The target is general stress protein 26 from Paracoccaceae, or possibly one domain of it: MADTKLAQTDPKAALWKQLGKLRAGMLGVEGSGQHMQPMSHHCDEAAAKLWFLTKRSTDLFRAIGPSSTAHFCIIAHDEDFHACLSGHIAEETDRAKLDEMWNPVVAAWFEGKDDPDLVMVSVKLRSAAIWASTSSTARFAYEIAKANVTDSDPEVGVHNVVTFA

The starting binder is a 118-residue nanobody: QLQLVESGGGLVQAGGSLRLSCTASGSSKLMGWFRQGPGKEREFVASIVTKRGTTYYADSVKGRFTISRDNAKNTLYLQMNSLKSEDTAVYYCAALTGYSISFYRTHWGKGTRVTVSS

The predicted pose of the binder on its target:
């Protein structure tokens, strides 16, 4: 369930909260001509980055150039929070970060940390568009009734664009 | 739908041994054991990468537990030796299937109870 009030008052906090609940989203490289694909993100709120592990042999990695932009889209399980994140995508060689991300699940897909096909990439976030709505039937009914009395649109969701430093 | 059926749980005295089994209805990339003690969250115990056979253990069980797999029977084992009262838990078999690191599912068995009496 989306926290509509948090999305109104602190949209970045709402975004990071939802990213932390989700295992994956759809990642695409702008201008590549490729469809977006599912990618498991690892959040780094302090750096305003999302981190990914993939294979060097993929079309996704081959599409990454020195100035590439990527988009990352998420939908909450309850369909009450949507976001499209955008930023700079680049290969990373930070061994300490790889050690942090390494676990038995990761190990199932690679020949160890020194696998030549193992690639770590990051998306340094520039902006995100956020759509959040209430999933409460009671809240929805209340907002419809209030809008009819006040001759106004119901308050059933929010849309924000946030920027990152 | 991948099915996982655990067996081998029971009551055992501290210092004793027990062997858990988990039969899978199909192949997977990773299999492992988790456990959940009373009032606690489910915690990792051990895992084995199906193809390479690489094993991982939680620090609390290293040297006492051995994970293994019979590829022909699609069966995962956990040999538990030198059992302690803190090993009392419901033990869950888990298996990971999927296309990639970014697109996979974790499947869980229903669990088998292990009780270690002092």
């Amino acid at each position: 369930m989306a926290d509509t009030k948090l999305a109104q008052t602190d949209p970045k906090a709402a975004l990071w909260k939802q990213l932390g609940k989700l295992r994956a989203g759809m990642l695409g490289v702008e201008g590549s001509g490729q469809h977006m694909q599912p990618m498991s993100h690892h959040c780094d709120e302090a750096a305003a980055k999302l981190w990914f592990l993939t294979k060097r042999s993929t079309d996704l990695f081959r599409a990454i150039g020195p100035s590439s932009t990527a988009h990352f889209c998420i939908i909450a399980h309850d369909e009450d929070f949507h976001a499209c994140l955008s930023g700079h995508i680049a290969e990373e060689t930070d061994r300490a970060k790889l050690d942090e991300m390494w676990n038995p699940v990761v190990a199932a897909w690679f020949e160890g940390k020194d696998d030549p096909d193992l690639v770590m990439v990051s998306v340094k976030l520039r902006s995100a568009a956020i759509w959040a709505s209430t999933s409460s039937t009671a809240r929805f009914a209340y907002e419809i009734a209030k809008a009819n009395v006040t001759d106004s649109d119901p308050e059933v969701g929010v849309h924000n664009v946030v920027t990152f430093a | 739908q991948l099915q996982l059926v655990e067996s081998g749980g029971g009551l055992v005295q501290a210092g004793g041994s027990l062997r858990l089994s988990c039969t899978a209805s199909g192949s997977s990339k990773l299999m492992g054991w988790f456990r959940q003690g009373p009032g606690k969250e489910r915690e990792f115990v051990a895992s084995i990468v199906t193809k390479r056979g690489t094993t991982y253990y939680a620090d609390s069980v290293k040297g006492r537990f051995t994970i293994s797999r019979d590829n022909a029977k699609n069966t995962l084992y956990l040999q538990m030796n030198s059992l302690k009262s803190e090993d009392t838990a419901v033990y869950y078999c888990a298996a990971l299937t999927g296309y990639s690191i970014s697109f996979y599912r974790t499947h869980w068995g229903k669990g088998t109870r292990v009780t270690v009496s002092s």

Numbering is sequential along each chain and follows no antibody scheme. All structures and outcomes here are a computed view of the interface, and none comes from a bench measurement.

The site centres on a largely hydrophobic target helix, Pro104 to Trp109, which the starting binder covers with Lys29, Leu30, Phe44, Val49, Tyr56 and Leu96. Binder residues 101 to 104 extend to the neighbouring target stretch Pro38 to Ser40 and to target Arg23. Just past the helix, binder Arg52 forms a salt bridge with target Glu111. Each mutant is made from the parent, the best design so far, and compared with it.

## Mutant 1: Tyr99Phe/Ser102Thr/Phe103Arg

Once Tyr99Phe/Ser102Thr/Phe103Arg is in the sequence, predicted affinity is lower. In the parent, Ser102 hydrogen-bonds to the backbone of target Ser40, Phe103 rests on target Pro38, and Tyr99 only grazes target Trp109. The mutant cannot be placed reliably, so there are no new contacts to explain the loss or single out a mutation. The starting design remains the parent.

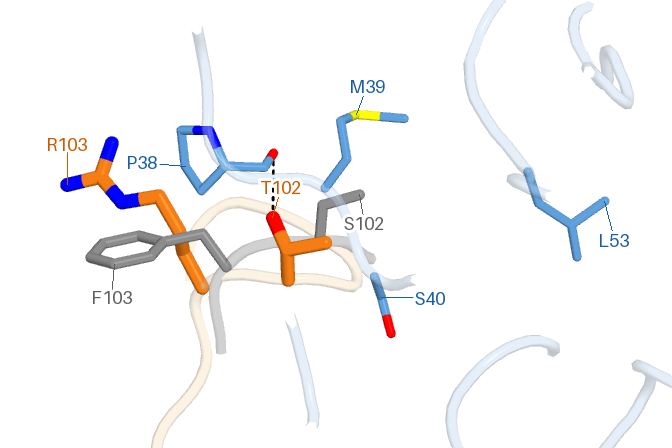
Ser102Thr and Phe103Arg near target Pro38, Met39 and Ser40, with old side chains in gray, new ones in orange and target residues in blue. In every panel, a dashed line is a polar contact in that particular model; a bond that most other predictions lack is treated as absent in the text.

## Mutant 2: Ile101Pro

The Ile101Pro mutant's computed affinity appears about the same as the parent's. Binder Ile101 lies against target Leu53, Val106 and Trp109, and its backbone hydrogen-bonds to target Ser40. Proline loses that bond and sits against target Trp109 and Phe110. New contacts elsewhere may compensate, including a backbone hydrogen bond from binder Tyr99 to target Trp109. The mutation is not kept.

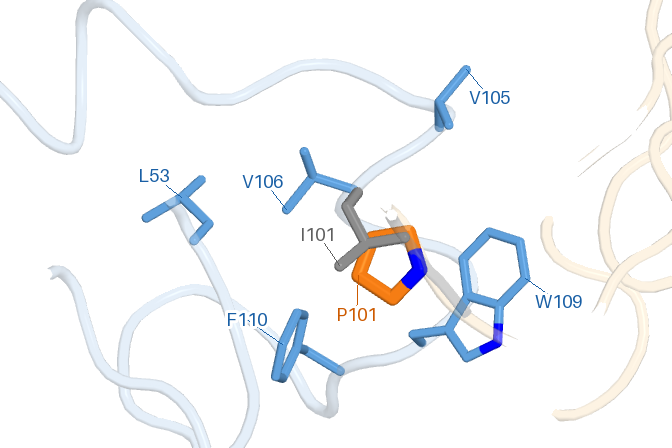
Ile101Pro with target Leu53, Val106, Trp109 and Phe110.

## Mutant 3: Val49Tyr/Gly98Val/Tyr104Leu

Under evaluation is Val49Tyr/Gly98Val/Tyr104Leu, and the result is a looser predicted binder. The parent's Val49 touches target Ala108 and its Gly98 skims target Trp109. Binder Tyr104 lies on target Arg23 and Val105, with a backbone hydrogen bond to the arginine. No dependable arrangement emerges for the mutant, so crowding at 49 or 98 and loss of the ring at 104 are only possibilities. The parent stays.

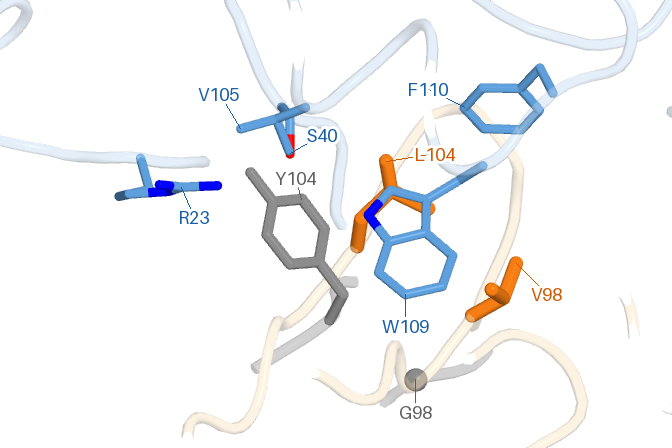
Tyr104Leu and Gly98Val near target Arg23, Val105 and Trp109.

## Mutant 4: Leu96Ile/Ser100Asp/Tyr104Leu

With Leu96Ile/Ser100Asp/Tyr104Leu in place, affinity is expected to fall. In the parent, Leu96 spans target Val105 and Trp109, while Ser100 hardly reaches that tryptophan. The mutant's position on the target is again too uncertain to read. Sharing Tyr104Leu with the previous mutant casts suspicion on that change, though neither isolates it. Nothing is carried forward.

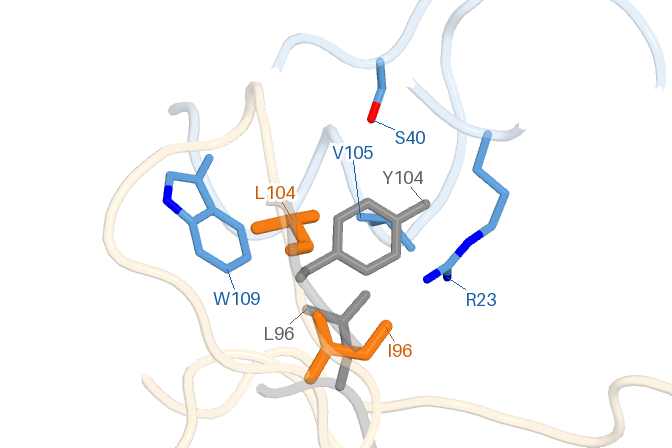
Tyr104Leu and Leu96Ile beside target Arg23, Val105 and Trp109.

## Mutant 5: Tyr56Trp

The Tyr56Trp mutant's modelled affinity comes out higher than the parent's. Binder Tyr56 covers target Pro104 and Ala107 at the start of the helix. Tryptophan keeps both and reaches target Asn103, while binder Leu30 also gains contact with target Pro104. The larger ring probably buries this end of the helix more fully. This mutant becomes the parent.

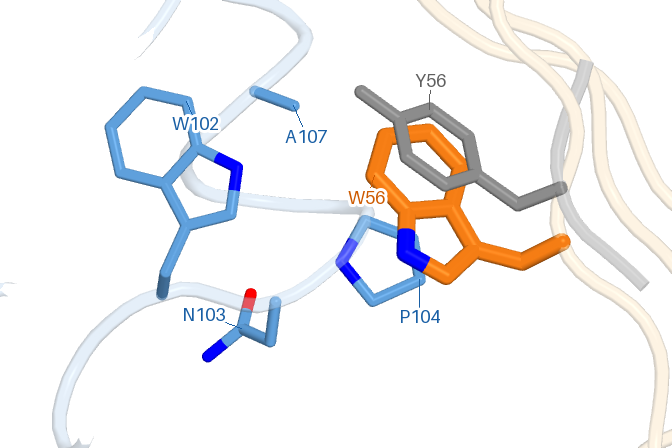
Tyr56Trp with target Asn103, Pro104 and Ala107.

## Mutant 6: Thr50Val/Ile101Glu/Ser102Ala

The test is Thr50Val/Ile101Glu/Ser102Ala, and the resulting binder is predicted to be tighter. Binder Glu101 gives up isoleucine's contacts with target Leu53 and Trp109 and its backbone bond to target Ser40. It lies along target Ser40 and Val106 and hydrogen-bonds to target His42, a natural partner for a carboxylate.

Binder Ala102 loses serine's hydrogen bond but fits against target Pro38, Met39 and Ser40. Binder position 50 makes no lasting contact in either form. The histidine bond is a plausible source of the gain, but the effects cannot be separated. All three mutations are kept.

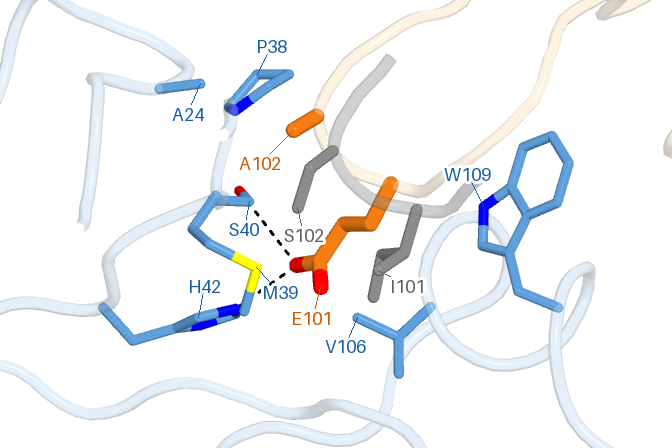
Ile101Glu and Ser102Ala among target Pro38, Met39, Ser40, His42 and Val106.

## Mutant 7: Arg52Asn/Tyr99Glu

Once Arg52Asn/Tyr99Glu is introduced, computed affinity rises. In the current parent, Arg52 touches target Glu111 without the original salt bridge. Binder Asn52 only brushes target Phe110, Glu111 and Gly112, and binder position 99 stays at the fringe of target Trp109. These contacts do not explain the improvement. Both mutations pass into the parent.

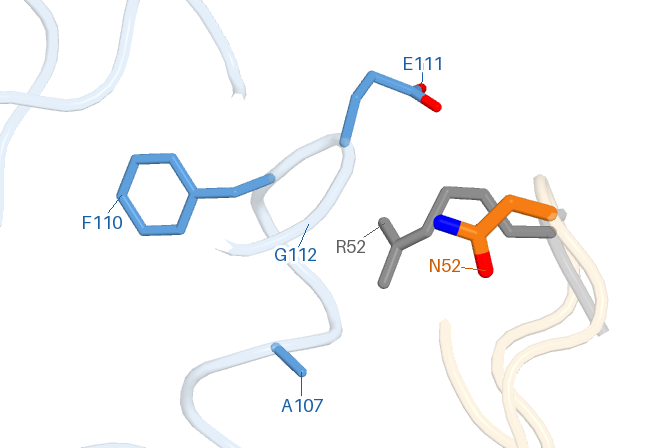
Arg52Asn near target Phe110, Glu111 and Gly112.

## Mutant 8: Trp56Tyr/Glu101Ile

The double reversion Trp56Tyr/Glu101Ile shows lower predicted affinity than the parent. Binder Tyr56 no longer reaches target Asn103. Binder Ile101 touches target Ser40 and Trp109 but lacks glutamate's bond to target His42 and its contact with target Val106. The result agrees with the earlier benefit of tryptophan and leaves glutamate's own share unknown. The parent keeps both residues.

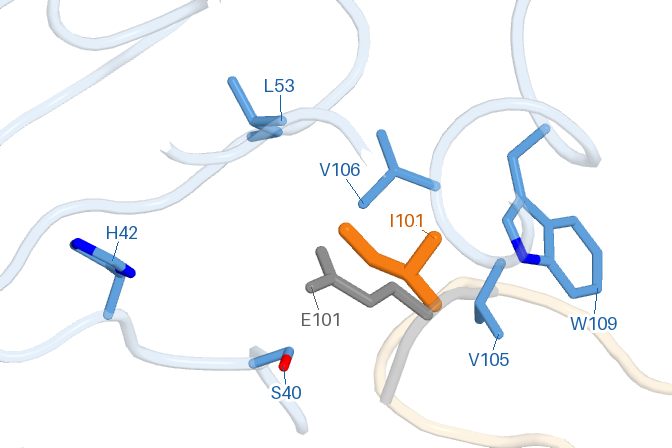
Glu101Ile with target Ser40, His42, Val106 and Trp109.

## Mutant 9: Leu96Ile

Here Leu96Ile is evaluated alone, and the binder is modelled as about as tight as the parent. Isoleucine holds on to target Trp109 but lets go of target Val105, so the position seems to tolerate a small change in hydrophobic shape. This points toward the other mutations as the trouble in mutant 4, although the parent differed then. Leucine stays.

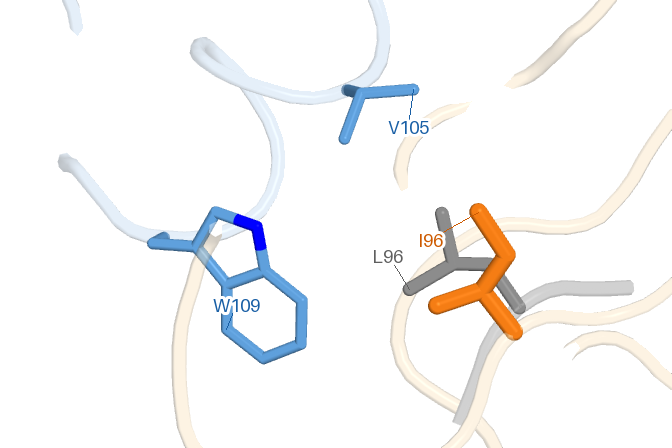
Leu96Ile beside target Val105 and Trp109.

## Mutant 10: Thr97Leu/Ala102Tyr

With Thr97Leu/Ala102Tyr in the sequence, expected affinity is far lower. Binder Leu97 loses threonine's faint contact with target Trp109. Binder Tyr102 still covers target Pro38 to Ser40 and adds a hydrogen bond to target Gln37. However, binder Glu101 leaves target Ser40, His42 and Val106 for target Trp109. The bulky ring may displace its neighbour, costing more than the new bond returns. Both mutations are dropped.

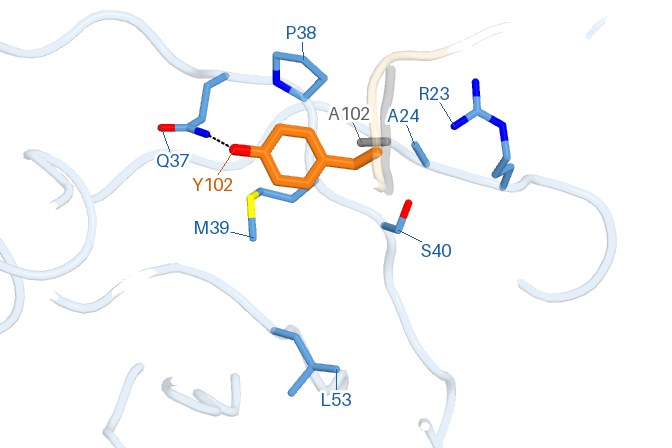
Ala102Tyr with target Gln37, Pro38, Met39 and Ser40.

## Mutant 11: Ser47Thr/Phe103Val

The Ser47Thr/Phe103Val mutant's predicted affinity exceeds the parent's. Binder Ser47 scarcely meets target Pro104, whereas threonine, with its extra methyl group, settles against it. Binder Phe103 has no stable contact in this parent, and valine makes one with target Pro38. Either compact, branched side chain could be improving the fit against a proline ring. Both are carried forward.

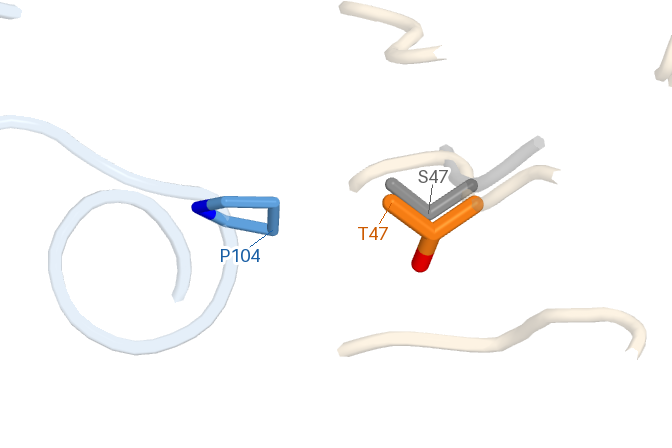
Ser47Thr next to target Pro104.

## Mutant 12: Gly98Gln/Glu101Phe/Tyr104Phe

The candidate is Gly98Gln/Glu101Phe/Tyr104Phe, and it is computed to bind much more loosely. The parent's Glu101 hydrogen-bonds to target Ser40 and His42. Phenylalanine loses these bonds and moves to target Leu53, Thr54, Lys55, Trp109 and Phe110. Binder Phe104 loses the backbone bond to target Arg23 and the contact with target Trp109.

Binder Gln98 now leans on that tryptophan, while binder Leu96 comes away from the helix. The loop seems to have shifted as a whole, and no single mutation can be blamed. The parent is unchanged.

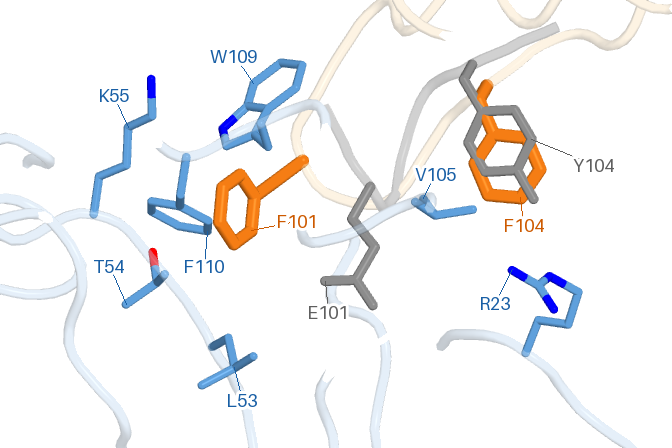
Glu101Phe and Tyr104Phe near target Arg23, Leu53, Trp109 and Phe110, with the old binder superimposed on the new pose.

## Mutant 13: Leu30Trp/Trp56Leu

Once Leu30Trp/Trp56Leu is made, modelled affinity drops sharply. Binder Leu30 sits on target Pro104 and Val105; tryptophan instead hydrogen-bonds to the proline's backbone and touches target Ala108. Binder Leu56 keeps target Pro104 but loses target Asn103 and Ala107. Poorer coverage of the helix probably outweighs the new contacts of binder Phe44 with target Pro104 and binder Asn52 with target Glu111. Neither mutation is retained.

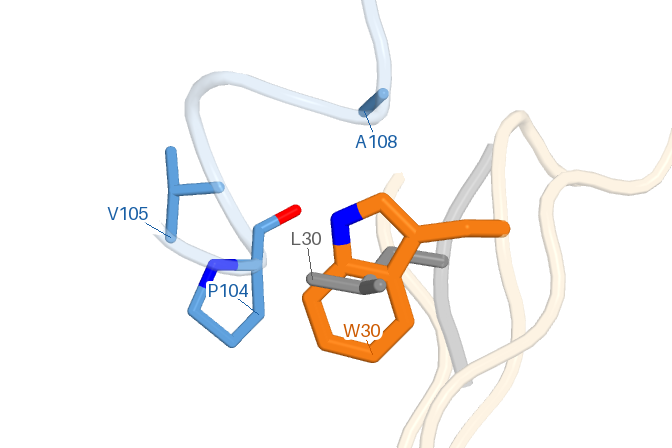
Leu30Trp with target Pro104, Val105 and Ala108.

## Mutant 14: Asn52Arg/Tyr104Glu

The Asn52Arg/Tyr104Glu mutant's predicted affinity lies far below the parent's. Both new residues form salt bridges, binder Arg52 with target Glu111 and binder Glu104 with target Arg23. Yet tyrosine's backbone bond and its packing against target Arg23, Val105 and Trp109 disappear. Binder Leu96 also loses target Val105, and binder Glu101 loses target Val106. Charge pairs, which compete with water, seem a poor replacement for this packing. The parent stands.

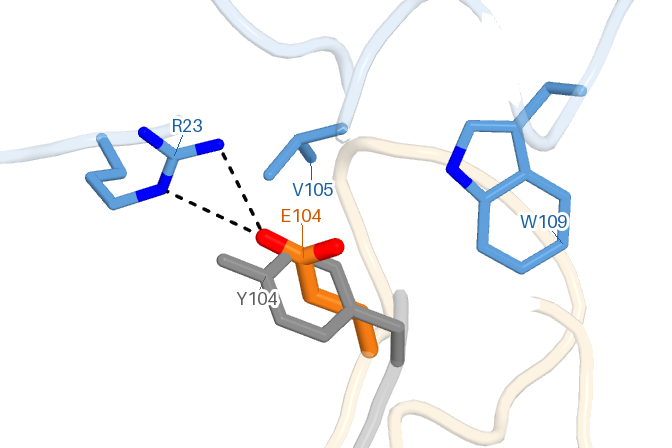
Tyr104Glu beside target Arg23, Val105 and Trp109.

## Mutant 15: Trp56Tyr/Glu101Ile

Trp56Tyr/Glu101Ile is evaluated again, now alongside binder Thr47 and Val103, and gives a looser predicted binder. The contact with target Asn103 goes, as do the hydrogen bonds to target Ser40 and His42, and binder Thr47 slips off target Pro104. Isoleucine's nonpolar contacts with target Val106 and Trp109 apparently do not make up the difference. The reversions are discarded.

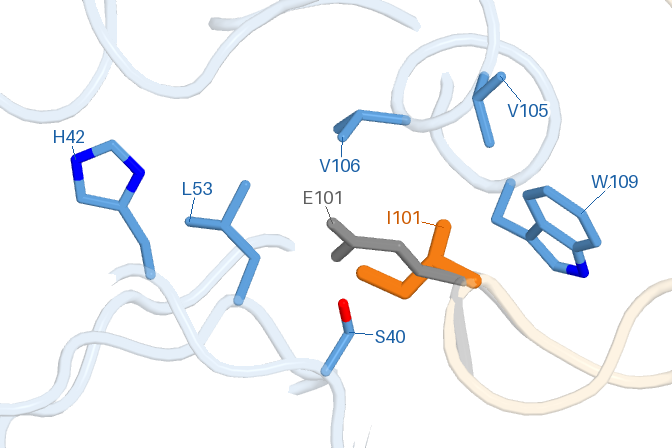
Glu101Ile among target Ser40, His42, Val106 and Trp109.

## Mutant 16: Leu30Trp

With Leu30Trp as the only change, affinity is expected to be much lower. The side chain stays on target Pro104 but trades target Val105 for Ala108. Tryptophan is probably too large for the space leucine fills, and this mutation could account for much of the loss in mutant 13. The parent keeps Leu30.

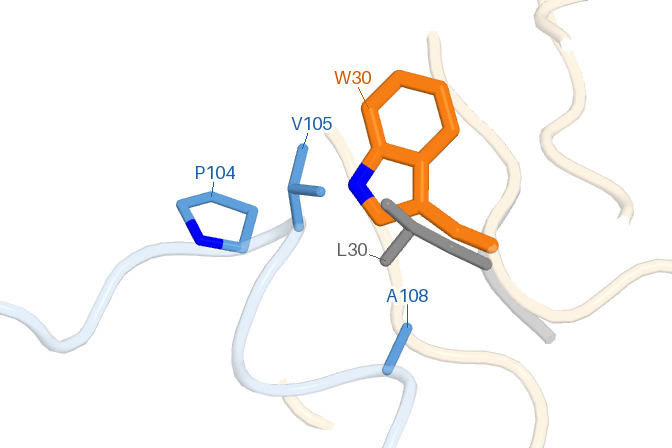
Leu30Trp near target Pro104, Val105 and Ala108.

## Mutant 17: Leu30Val/Tyr104Trp

The Leu30Val/Tyr104Trp mutant's computed affinity is lower than the parent's. Binder Val30 touches target Pro104 but falls short of target Val105. Binder Trp104 preserves the contacts with target Arg23 and Val105, but both it and binder Leu96 lose target Trp109. Binder Glu101 loses its bond to target Ser40, and binder Lys51 exchanges packing against target Glu111 for a bond to the backbone of target Phe110. Either size change may disturb the fit, and neither is kept.

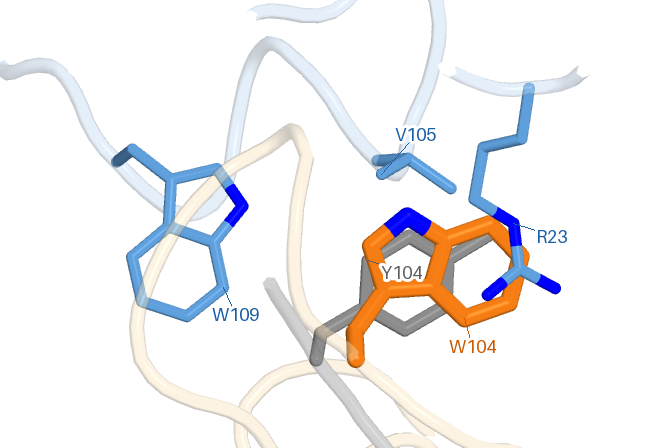
Tyr104Trp with target Arg23, Val105 and Trp109.

## The resulting design

The best design is mutant 11, which carries Ser47Thr/Thr50Val/Arg52Asn/Tyr56Trp/Tyr99Glu/Ile101Glu/Ser102Ala/Phe103Val. It is predicted to bind far better than the start, and its interface is modelled with confidence.

Its sequence is: QLQLVESGGGLVQAGGSLRLSCTASGSSKLMGWFRQGPGKEREFVATIVVKNGTTWYADSVKGRFTISRDNAKNTLYLQMNSLKSEDTAVYYCAALTGESEAVYRTHWGKGTRVTVSS

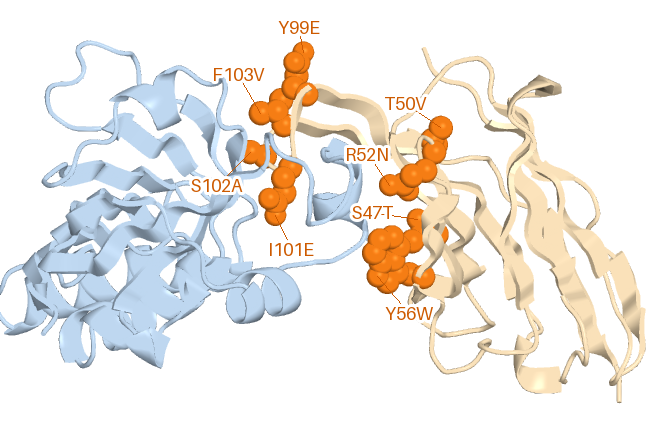
The whole final complex, with the target in pale blue, the binder in pale orange and side chains that differ from the start as orange spheres.

## What this target wants

The predictions favor close hydrophobic coverage of the target helix. Binder Trp56, the one improvement shown in isolation, spans target Asn103, Pro104 and Ala107, supported by binder Thr47 and Val49. Leucine suits binder position 30, where both larger and smaller replacements lose target Val105. Binder position 96 accepts leucine or isoleucine against target Trp109, which binder Lys29 also touches. Binder Tyr104 links the helix to target Arg23, and every mutant replacing it fares worse, though always with other mutations present.

Along target Pro38 to His42, the predictions favor a hydrogen-bonding glutamate at binder position 101, followed by small Ala102 and compact Val103. These preferences rest on combined mutations, as does the case for binder Val50, Asn52 and Glu99, which have little or no target contact.

The predictions argue against tryptophan at binder position 30 and, less directly, against aromatic bulk at 101 or 102 and smaller residues at 56. A salt bridge can accompany a good fit, as binder Lys51 does with target Glu111, but new polar bonds are disfavored when they come at the cost of packing on the helix or of the bond to target His42.